A binder for this site faces a mixed chemical problem. The surface is mostly helical, with acidic and basic side chains lying among amides, aliphatic groups and aromatic rings. A partner has to cover the nonpolar parts without leaving buried polar groups unsatisfied. The target is a potential E3 ubiquitin-protein ligase, ariadne-1-like, from Endopterygota, and the sequence may represent just one domain.

Target sequence: SLFFIFFRYIFKKAVDILCSCRQTLMYTYVFAYYVKKNNQSVIFEDNQKDLESATECLSEYLERDITSENLADIKQKVQDKYRYCDSRRKVLLEHVHEGYEKEWWDYKE

Starting nanobody (VHH) sequence: EVQLQASGGGLVQAGGSLRLSCAASGSVFHIGGMAWYRQSPGKERELVAKSKYMKTSYADSVKGRFTISNDAAKNTVDLQMNSLKPEDTAVYYCNARVYYRAGGYLEAADVWGQGTQVTVSS

Predicted complex (target, then binder):
């Protein structure tokens, strides 16, 4: 029961974070469509690719078959991945916001 | 203004473990790609481990024994070295692509850390 409770909590949190990351990525693809290439957009795109890869990695772990033998390993790796994903999601959004504040973005017509 | 500082080296018996850490200082925004290199006396510097976009690669001589990881919250890159052999004796250097804040914008640099000595006795 404690095993089941911790497992449900970890996976629920991971799914919530994964959904948030995919939502953020979708919005940032729209944002990127309207932005001209410059030094800031190159850094942004690198960060975006990193988050994309991290979310794919997290999704893969969530789809694995769970056994009593691999549960602890999967739990640790899922926690590591969703913490990384959430951190990178916040940084990506911070970059967009900071660029608005400091007028880093050049927009297409 | 951005620096990398490698630490965690030392003397260890064969079969032992060490964890190297590479910390970025300054106004760090993000660490993109990262790598560890090593240089033994009389040899050229060689790539040991590399990480970018959640993909890792390792030199054949260290596969299965070394693991590269990062900690985005601490802006560090770690190299866990297990089952160490005398042949692993070298100065280890970290290298990373660092995004940092400078004068109201973000800049990118490829930065090298100072080496940290790892000595594995038989």
């Amino acid at each position: 029961s404690l095993f089941f409770i911790f497992f449900r909590y970890i996976f629920k949190k991971a799914v919530d974070i994964l959904c948030s990351c995919r939502q953020t990525l979708m919005y940032t693809y729209v944002f990127a469509y309207y932005v001209k290439k410059n030094n800031q957009s190159v850094i942004f795109e690198d960060n975006q690719k990193d988050l994309e890869s991290a979310t794919e990695c997290l999704s893969e772990y969530l789809e694995r078959d769970i056994t009593s033998e691999n549960l602890a390993d999967i739990k640790q790796k899922v926690q590591d991945k969703y913490r990384y994903c959430d951190s990178r999601r916040k940084v990506l959004l911070e970059h967009v916001h900071e660029g608005y504040e400091k007028e880093w973005w050049d927009y297409k017509e | 203004e951005v620096q990398l500082q490698a630490s965690g080296g030392g003397l260890v018996q064969a079969g032992g473990s060490l964890r190297l850490s590479c910390a970025a200082s300054g106004s760090v925004f993000h660490i993109g790609g990262m790598a560890w290199y090593r240089q033994s006396p009389g040899k050229e510097r060689e790539l040991v481990a590399k990480s970018k976009y959640m993909k890792t690669s390792y030199a054949d001589s260290v596969k299965g024994r070394f693991t590269i990881s990062n900690d985005a919250a601490k802006n560090t890159v770690d190299l866990q070295m297990n089952s160490l052999k005398p042949e692993d004796t070298a100065v280890y250097y970290c290298n990373a692509r660092v995004y940092y804040r400078a004068g109201g914008y973000l800049e990118a640099a490829d930065v090298w850390g100072q080496g940290t000595q790892v000595t594995v006795s038989s």

All structures here are generated by a model, and the effects on binding are predicted from them, with nothing measured. Residues are numbered sequentially along each chain, not by an antibody scheme. Each design makes one edit to the parent sequence, meaning the best design up to that point.

## Design 1: position 104

What follows from changing G to I at position 104, in the binder's CDR3?

Result: Predicted binding is reduced. In the parent, the backbone of G104 forms a hydrogen bond with the target's W104, whereas the variant cannot be placed on the target reliably. Glycine takes little room and allows unusual backbone angles, so a bulky, branched isoleucine may crowd or strain the loop. The edit is dropped.

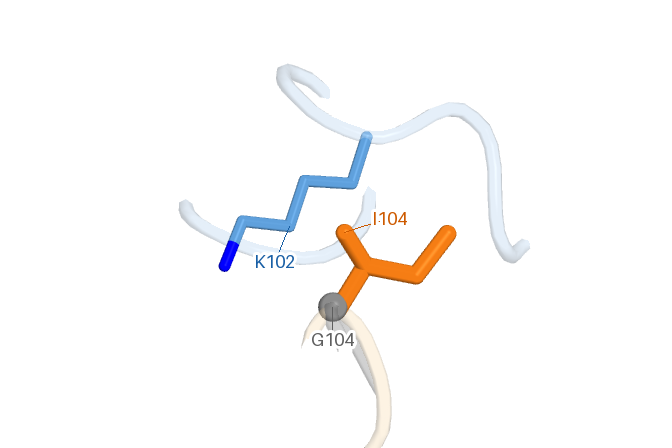
G to I at position 104 near the target's K102, with the old side chain gray, the new one orange and target residues blue. These views use one predicted model apiece and draw its polar contacts as dashes; some don't hold up in repeat predictions, and the text doesn't count them.

## Design 2: position 32

How does the binder fare with G to H at position 32, in CDR1?

Result: Predicted binding is essentially unchanged. The glycine has no steady contact, while the histidine hydrogen-bonds to the target's D46 and lies against both D46 and D50. Elsewhere, the binder's H30, Y99 and G104 gain contacts with the target's Y84, N47 and K102, respectively. However, H30 lets go of N47, and binder F29 leaves target H95. Gains and losses may simply cancel, and the parent stays.

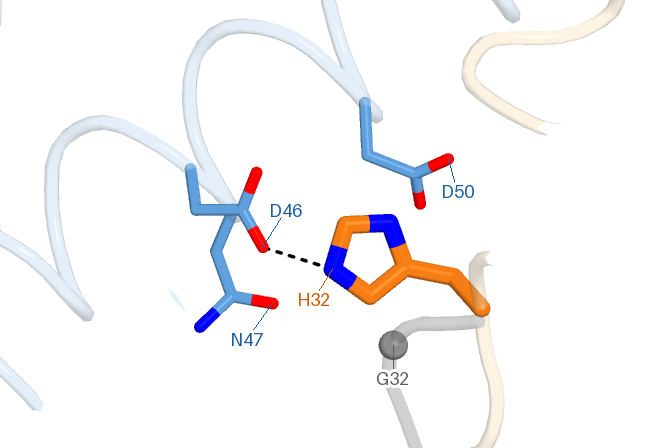
G to H at position 32, shown with the target's D46, N47 and D50.

## Design 3: position 29

Does F to Y at position 29, in CDR1, alter predicted affinity?

Result: The variant is about as likely to bind as the parent, by the model. F29 rests against the target's V91 and H95. Tyrosine keeps V91 but not H95, and the neighboring binder residue H30 loses its hold on target N47. The shared aromatic ring seems sufficient, with the added hydroxyl finding no partner. The edit is not kept.

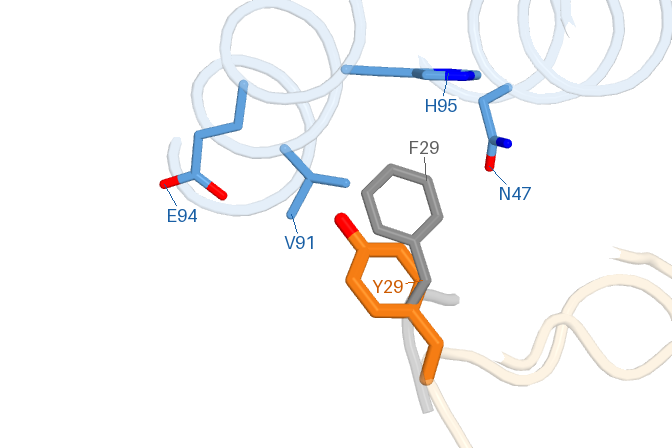
F to Y at position 29, with target residues N47, V91, E94 and H95.

## Design 4: position 53

What is the effect of Y to F at position 53, in CDR2?

Result: Predicted affinity stays about level. The binder's Y53 hydrogen-bonds to the target's D46 and lies along D46, K49 and D50. Phenylalanine retains K49 and D50, while D46 takes up a salt bridge with binder R97. In CDR1, F29 loses target H95 and H30 loses target N47. The hydroxyl appears dispensable, perhaps because D46 finds another partner. The parent keeps its tyrosine.

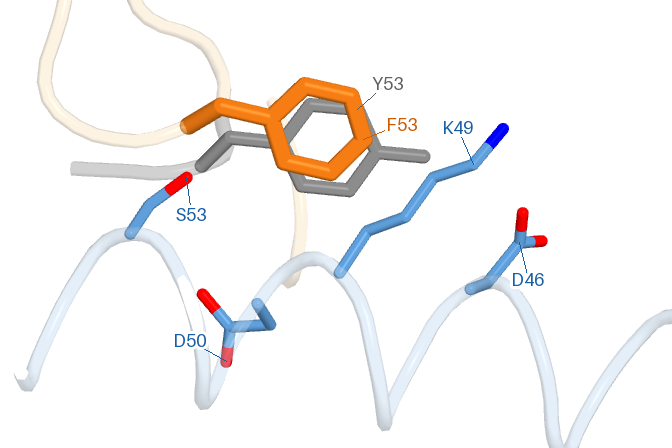
Y to F at position 53, beside the target's D46, K49, D50 and S53.

## Design 5: position 52

How does K to G at position 52, in CDR2, compare with the parent?

Result: This is a poorer predicted binder. K52 only grazes the target's D46, yet with glycine the model finds no dependable binding arrangement. So light a contact does not explain the loss. The lysine may offer a favorable charge near the acid, or glycine may loosen CDR2. Lysine remains.

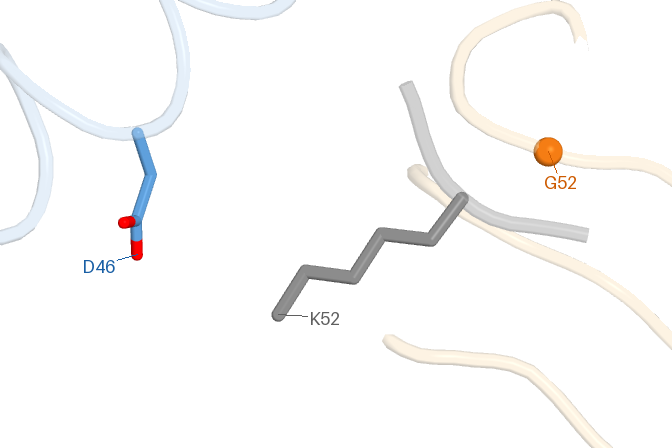
K to G at position 52, drawn with the target's D46.

## Design 6: position 30

What happens with H to Y at position 30, in CDR1?

Result: No real change in affinity is expected. H30 lies against the target's N47 and R88 and hydrogen-bonds to both. Tyrosine still touches both and also reaches target V91, but it gives up the hydrogen bond to R88. Extra nonpolar contact may offset that loss, or neither ring may contribute much. The parent is retained.

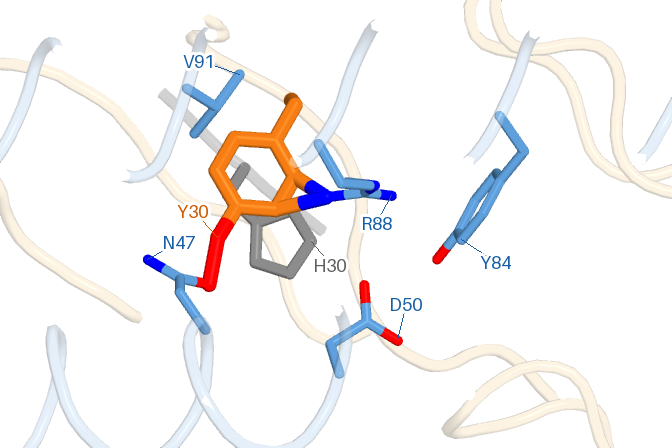
H to Y at position 30, among the target's N47, D50, Y84, R88 and V91.

## Design 7: position 104

What does the model make of G to L at position 104, in CDR3?

Result: Predicted affinity is lower. The glycine's backbone hydrogen bond to target W104 gives way to a complex with no well-defined geometry. Leucine branches farther from the backbone than isoleucine does, yet it also loses ground. This suggests that the trouble lies in adding bulk or giving up glycine's flexibility. Glycine stays.

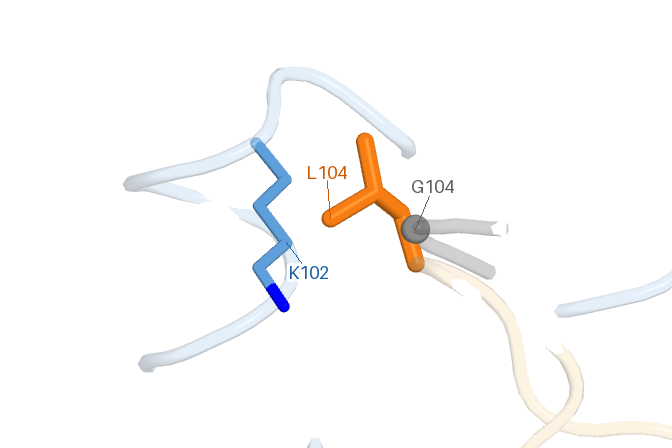
G to L at position 104, with the target's K102.

## Design 8: position 105

How does Y to F at position 105, in CDR3, affect the prediction?

Result: The design is less likely to bind, by the model. Y105 sits against the target's W104, but the phenylalanine variant does not settle into a trustworthy pose. Only a hydroxyl is removed, and it has no evident hydrogen bond to the target, so the contacts leave the result unexplained. The position may prefer a polar tip. The edit is discarded.

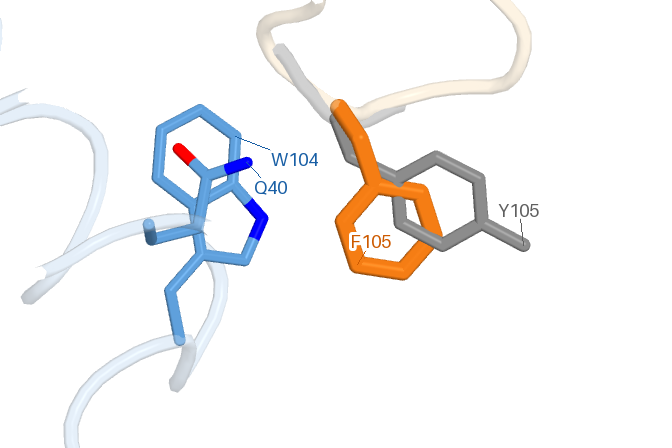
Y to F at position 105, next to the target's Q40 and W104.

## Design 9: position 30

What comes of H to G at position 30, in CDR1?

Result: Predicted binding is improved. The histidine's hydrogen bonds to the target's N47 and R88 disappear, and glycine merely brushes R88. In exchange, the backbone of binder F29 hydrogen-bonds to R88, and binder Y99 comes to rest against N47. Since histidine and tyrosine perform alike here, removing the ring may give CDR1 the room or flexibility to seat better. This design becomes the parent sequence.

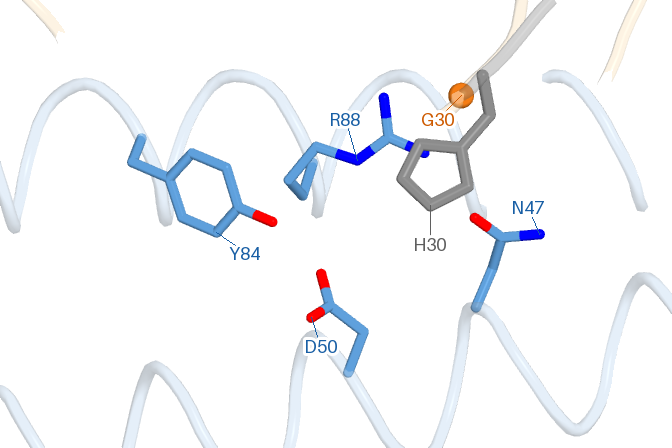
H to G at position 30, shown with the target's N47, D50, Y84 and R88.

## Design 10: position 53

What is predicted for Y to R at position 53, in CDR2?

Result: The edit is expected to reduce affinity. In the current parent, Y53 contacts the target's D46, K49 and D50, with a hydrogen bond to D46 and a backbone hydrogen bond to target S53. Arginine forms a salt bridge with D46, as does binder R97, and still touches K49, but the D50 and S53 contacts go. Given that phenylalanine is tolerated, a ring covering this patch seems worth more than a charge pair. Tyrosine is kept.

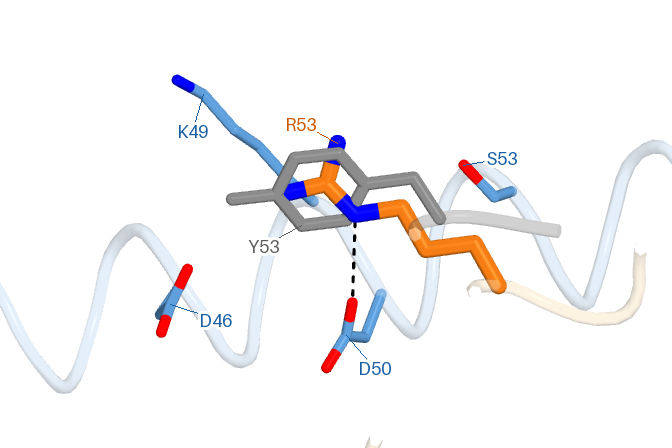
Y to R at position 53, with target residues D46, K49, D50 and S53.

## Design 11: position 29

Where does F to Q at position 29, in CDR1, leave the design?

Result: Predicted affinity falls. Glutamine preserves the backbone hydrogen bond to the target's R88 but loses the ring's contacts with V91 and H95. In CDR3, A108 gains target I43, while G104 and L106 both part from target W104. A flexible amide is probably a poor substitute for an aromatic face against valine. The parent stands.

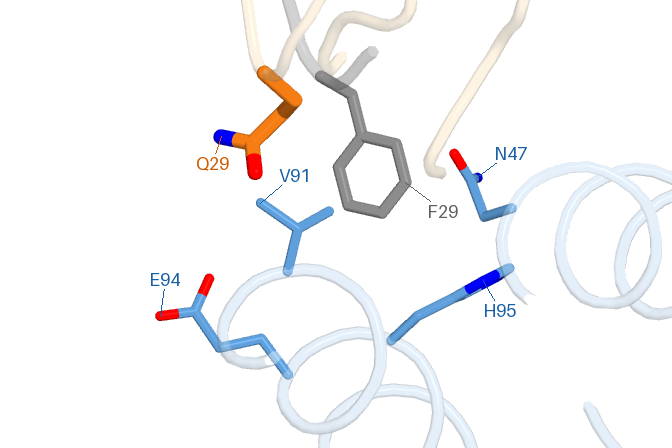
F to Q at position 29, near the target's N47, V91, E94 and H95.

## Design 12: position 101

Does R to K at position 101, in CDR3, make a difference?

Result: Lysine gives a poorer predicted binder. Both residues form a salt bridge with the target's E98, but the variant loses the backbone hydrogen bond between binder F29 and target R88. Arginine's longer reach and broad guanidinium group may position the binder better, although the contacts do not show how. Arginine stays.

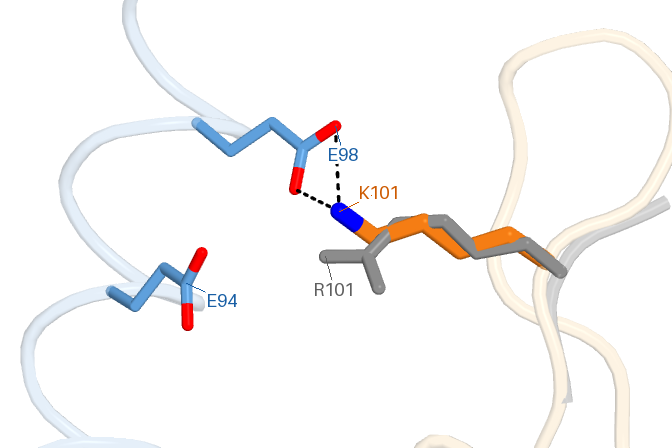
R to K at position 101, beside the target's E94 and E98.

## Design 13: position 105

What is the outcome of Y to E at position 105, in CDR3?

Result: Predicted affinity is higher. The tyrosine lies against the target's W104, whereas glutamate only skims W104 and Q40. The backbone of binder G104 also switches its hydrogen bond from target W104 to target K102. The glutamate's own contacts are too faint to explain the gain. Together with the phenylalanine result, this suggests that a polar side chain suits the position, perhaps by letting the loop resettle. The edit joins G30 in the parent sequence.

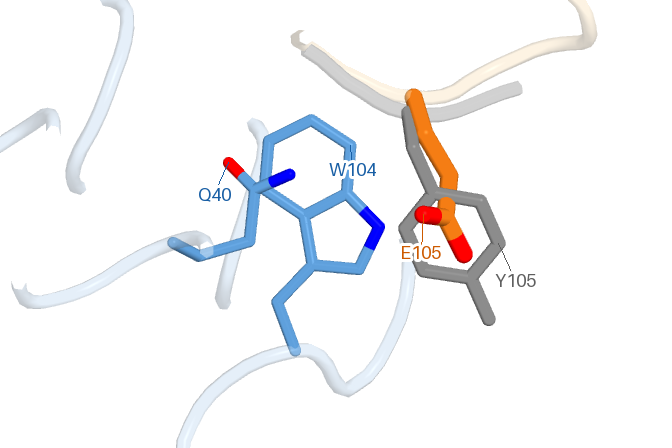
Y to E at position 105, with the target's Q40 and W104.

## Design 14: position 29

How does the design respond to F to S at position 29, in CDR1?

Result: Predicted binding is greatly reduced. F29 contacts the target's V91 and H95 and makes a backbone hydrogen bond to R88, while serine is only in faint reach of R88 and V91. New contacts from binder M54 to target K81 and from binder E105 to target W104 do not compensate. With tyrosine tolerated and glutamine unfavorable, the position appears to need a large ring. Phenylalanine remains.

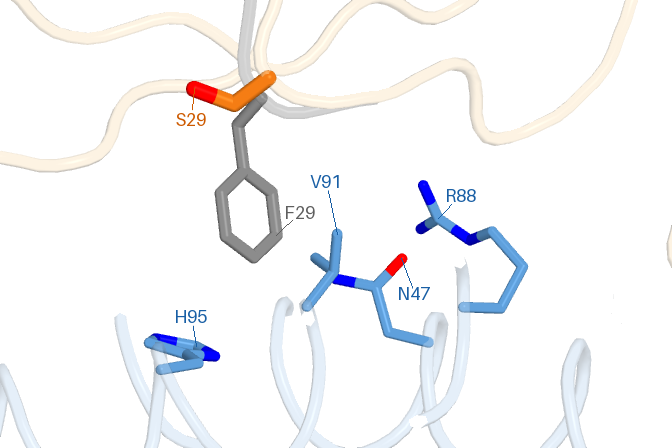
F to S at position 29, among the target's N47, R88, V91 and H95.

## Design 15: position 106

What does L to R at position 106, in CDR3, do to the prediction?

Result: The variant is more likely to bind, by the model. Leucine nestles against the target's H95 and W104, and its backbone hydrogen-bonds to N39 and Q40. Arginine keeps these contacts except N39 and adds a salt bridge with target E98. Binder E105 now hydrogen-bonds to Q40 and W104 and rests against W104, although binder F29 loses H95. Arginine's long stem plausibly does leucine's job while its charged tip reaches the acid. The edit is carried into the parent sequence.

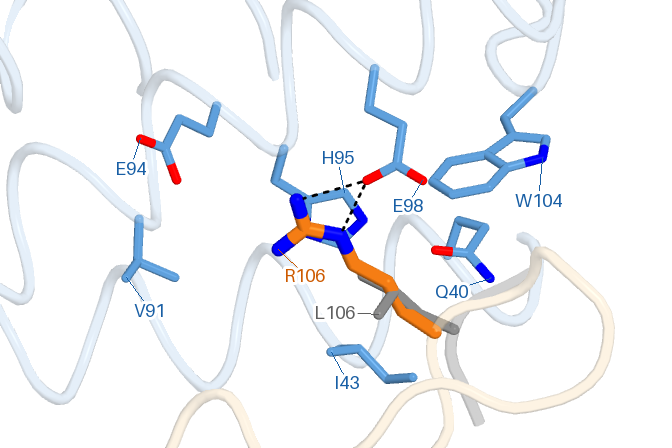
L to R at position 106, with the target's Q40, I43, V91, E94, H95, E98 and W104.

## Design 16: position 98

How does the binder do with V to L at position 98, in CDR3?

Result: This is a much poorer predicted binder. V98 has no steady contact with the target, yet the leucine variant cannot be positioned with any certainty. Interface contacts offer no explanation. Valine is shorter and favors an extended backbone, so it may support the base of CDR3. The edit is set aside.

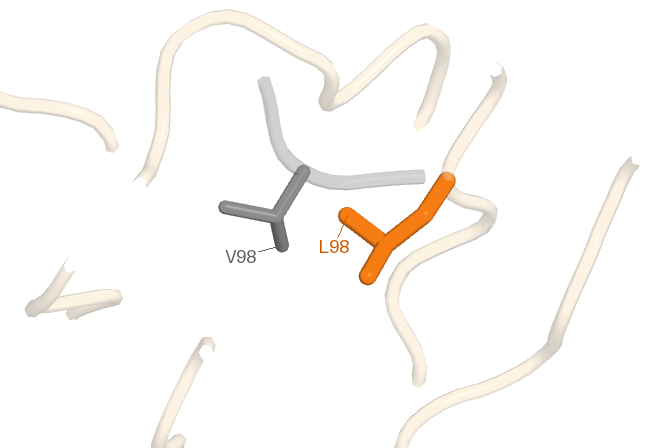
V to L at position 98, laid onto the parent's pose, with no target residue close enough to draw.

## Design 17: position 104

What is expected from G to P at position 104, in CDR3?

Result: Predicted affinity is far lower. The backbone of G104 hydrogen-bonds to the target's K102 in this parent, but proline yields no reliable complex. Proline restricts the backbone and has no amide hydrogen to donate. As with isoleucine and leucine, the likely problem is a loop that depends on glycine's small size and freedom. Glycine is retained.

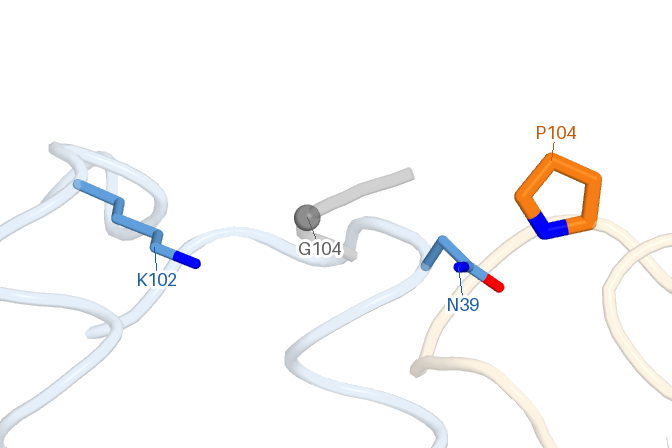
G to P at position 104, overlaid on the parent's pose with the target's N39 and K102.

## Design 18: position 31

What results from I to L at position 31, in CDR1?

Result: The edit is expected to reduce affinity sharply. I31 makes no lasting contact with the target, and the leucine variant has no clearly defined placement, so contacts cannot account for the drop. The two residues are isomers, which suggests that side-chain shape matters within the binder, possibly in holding CDR1 in place. Isoleucine stays.

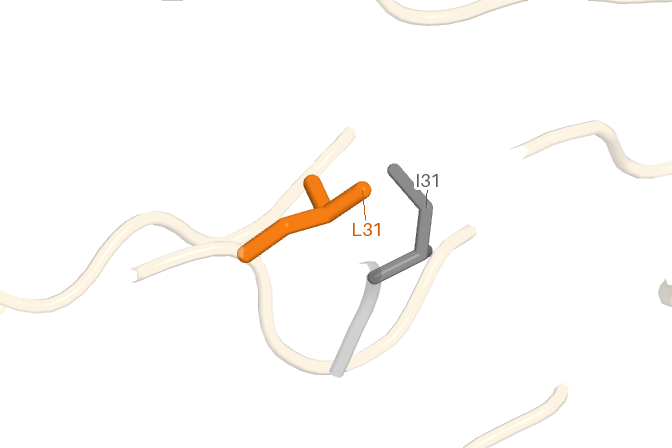
I to L at position 31, superimposed on the parent's pose, where no target residue is near enough to show.

## What the predictions favor

The best design overall is design 15, which combines H to G at position 30, Y to E at position 105 and L to R at position 106. It is a far better predicted binder than the starting nanobody, and its interface is modelled with confidence.

Final sequence: EVQLQASGGGLVQAGGSLRLSCAASGSVFGIGGMAWYRQSPGKERELVAKSKYMKTSYADSVKGRFTISNDAAKNTVDLQMNSLKPEDTAVYYCNARVYYRAGGEREAADVWGQGTQVTVSS

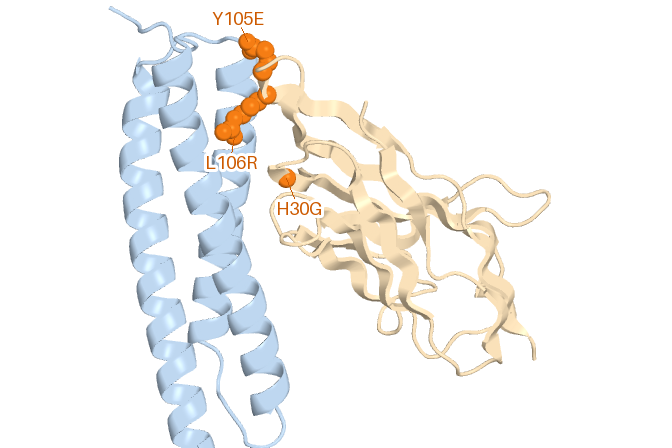
The whole final complex, with the target pale blue, the binder pale orange and side chains that differ from the start as orange spheres.

In CDR1 and CDR2, the predictions favor aromatic rings at binder position 29, against the target's V91, and at position 53, across its K49 and D50. Either F or Y serves in each place. Glycine is preferred at position 30, where it accompanies a backbone hydrogen bond from F29 to target R88.

In CDR3, they favor arginine at positions 101 and 106, both paired with the target's E98, with R106 also lying against target H95 and W104. Position 104 does best as glycine, whose backbone meets target K102. Position 105 does best as glutamate, which in the final design hydrogen-bonds to the target's Q40 and W104.

Other parts of the interface are never edited, so their preferences remain open. Binder M54 touches the target's S53, A54, C57 and Y84, and framework A72 also meets Y84. Binder Y99 contacts the target's I43, D46 and N47, and A108 adjoins I43.

The predictions argue against small or flexible polar residues at binder position 29, arginine at 53, lysine at 101, bulk or proline at 104, and phenylalanine at 105. They also favor leaving the binder's I31, K52 and V98 alone: these residues make little or no contact with the target, yet the edit tried at each lowers predicted affinity.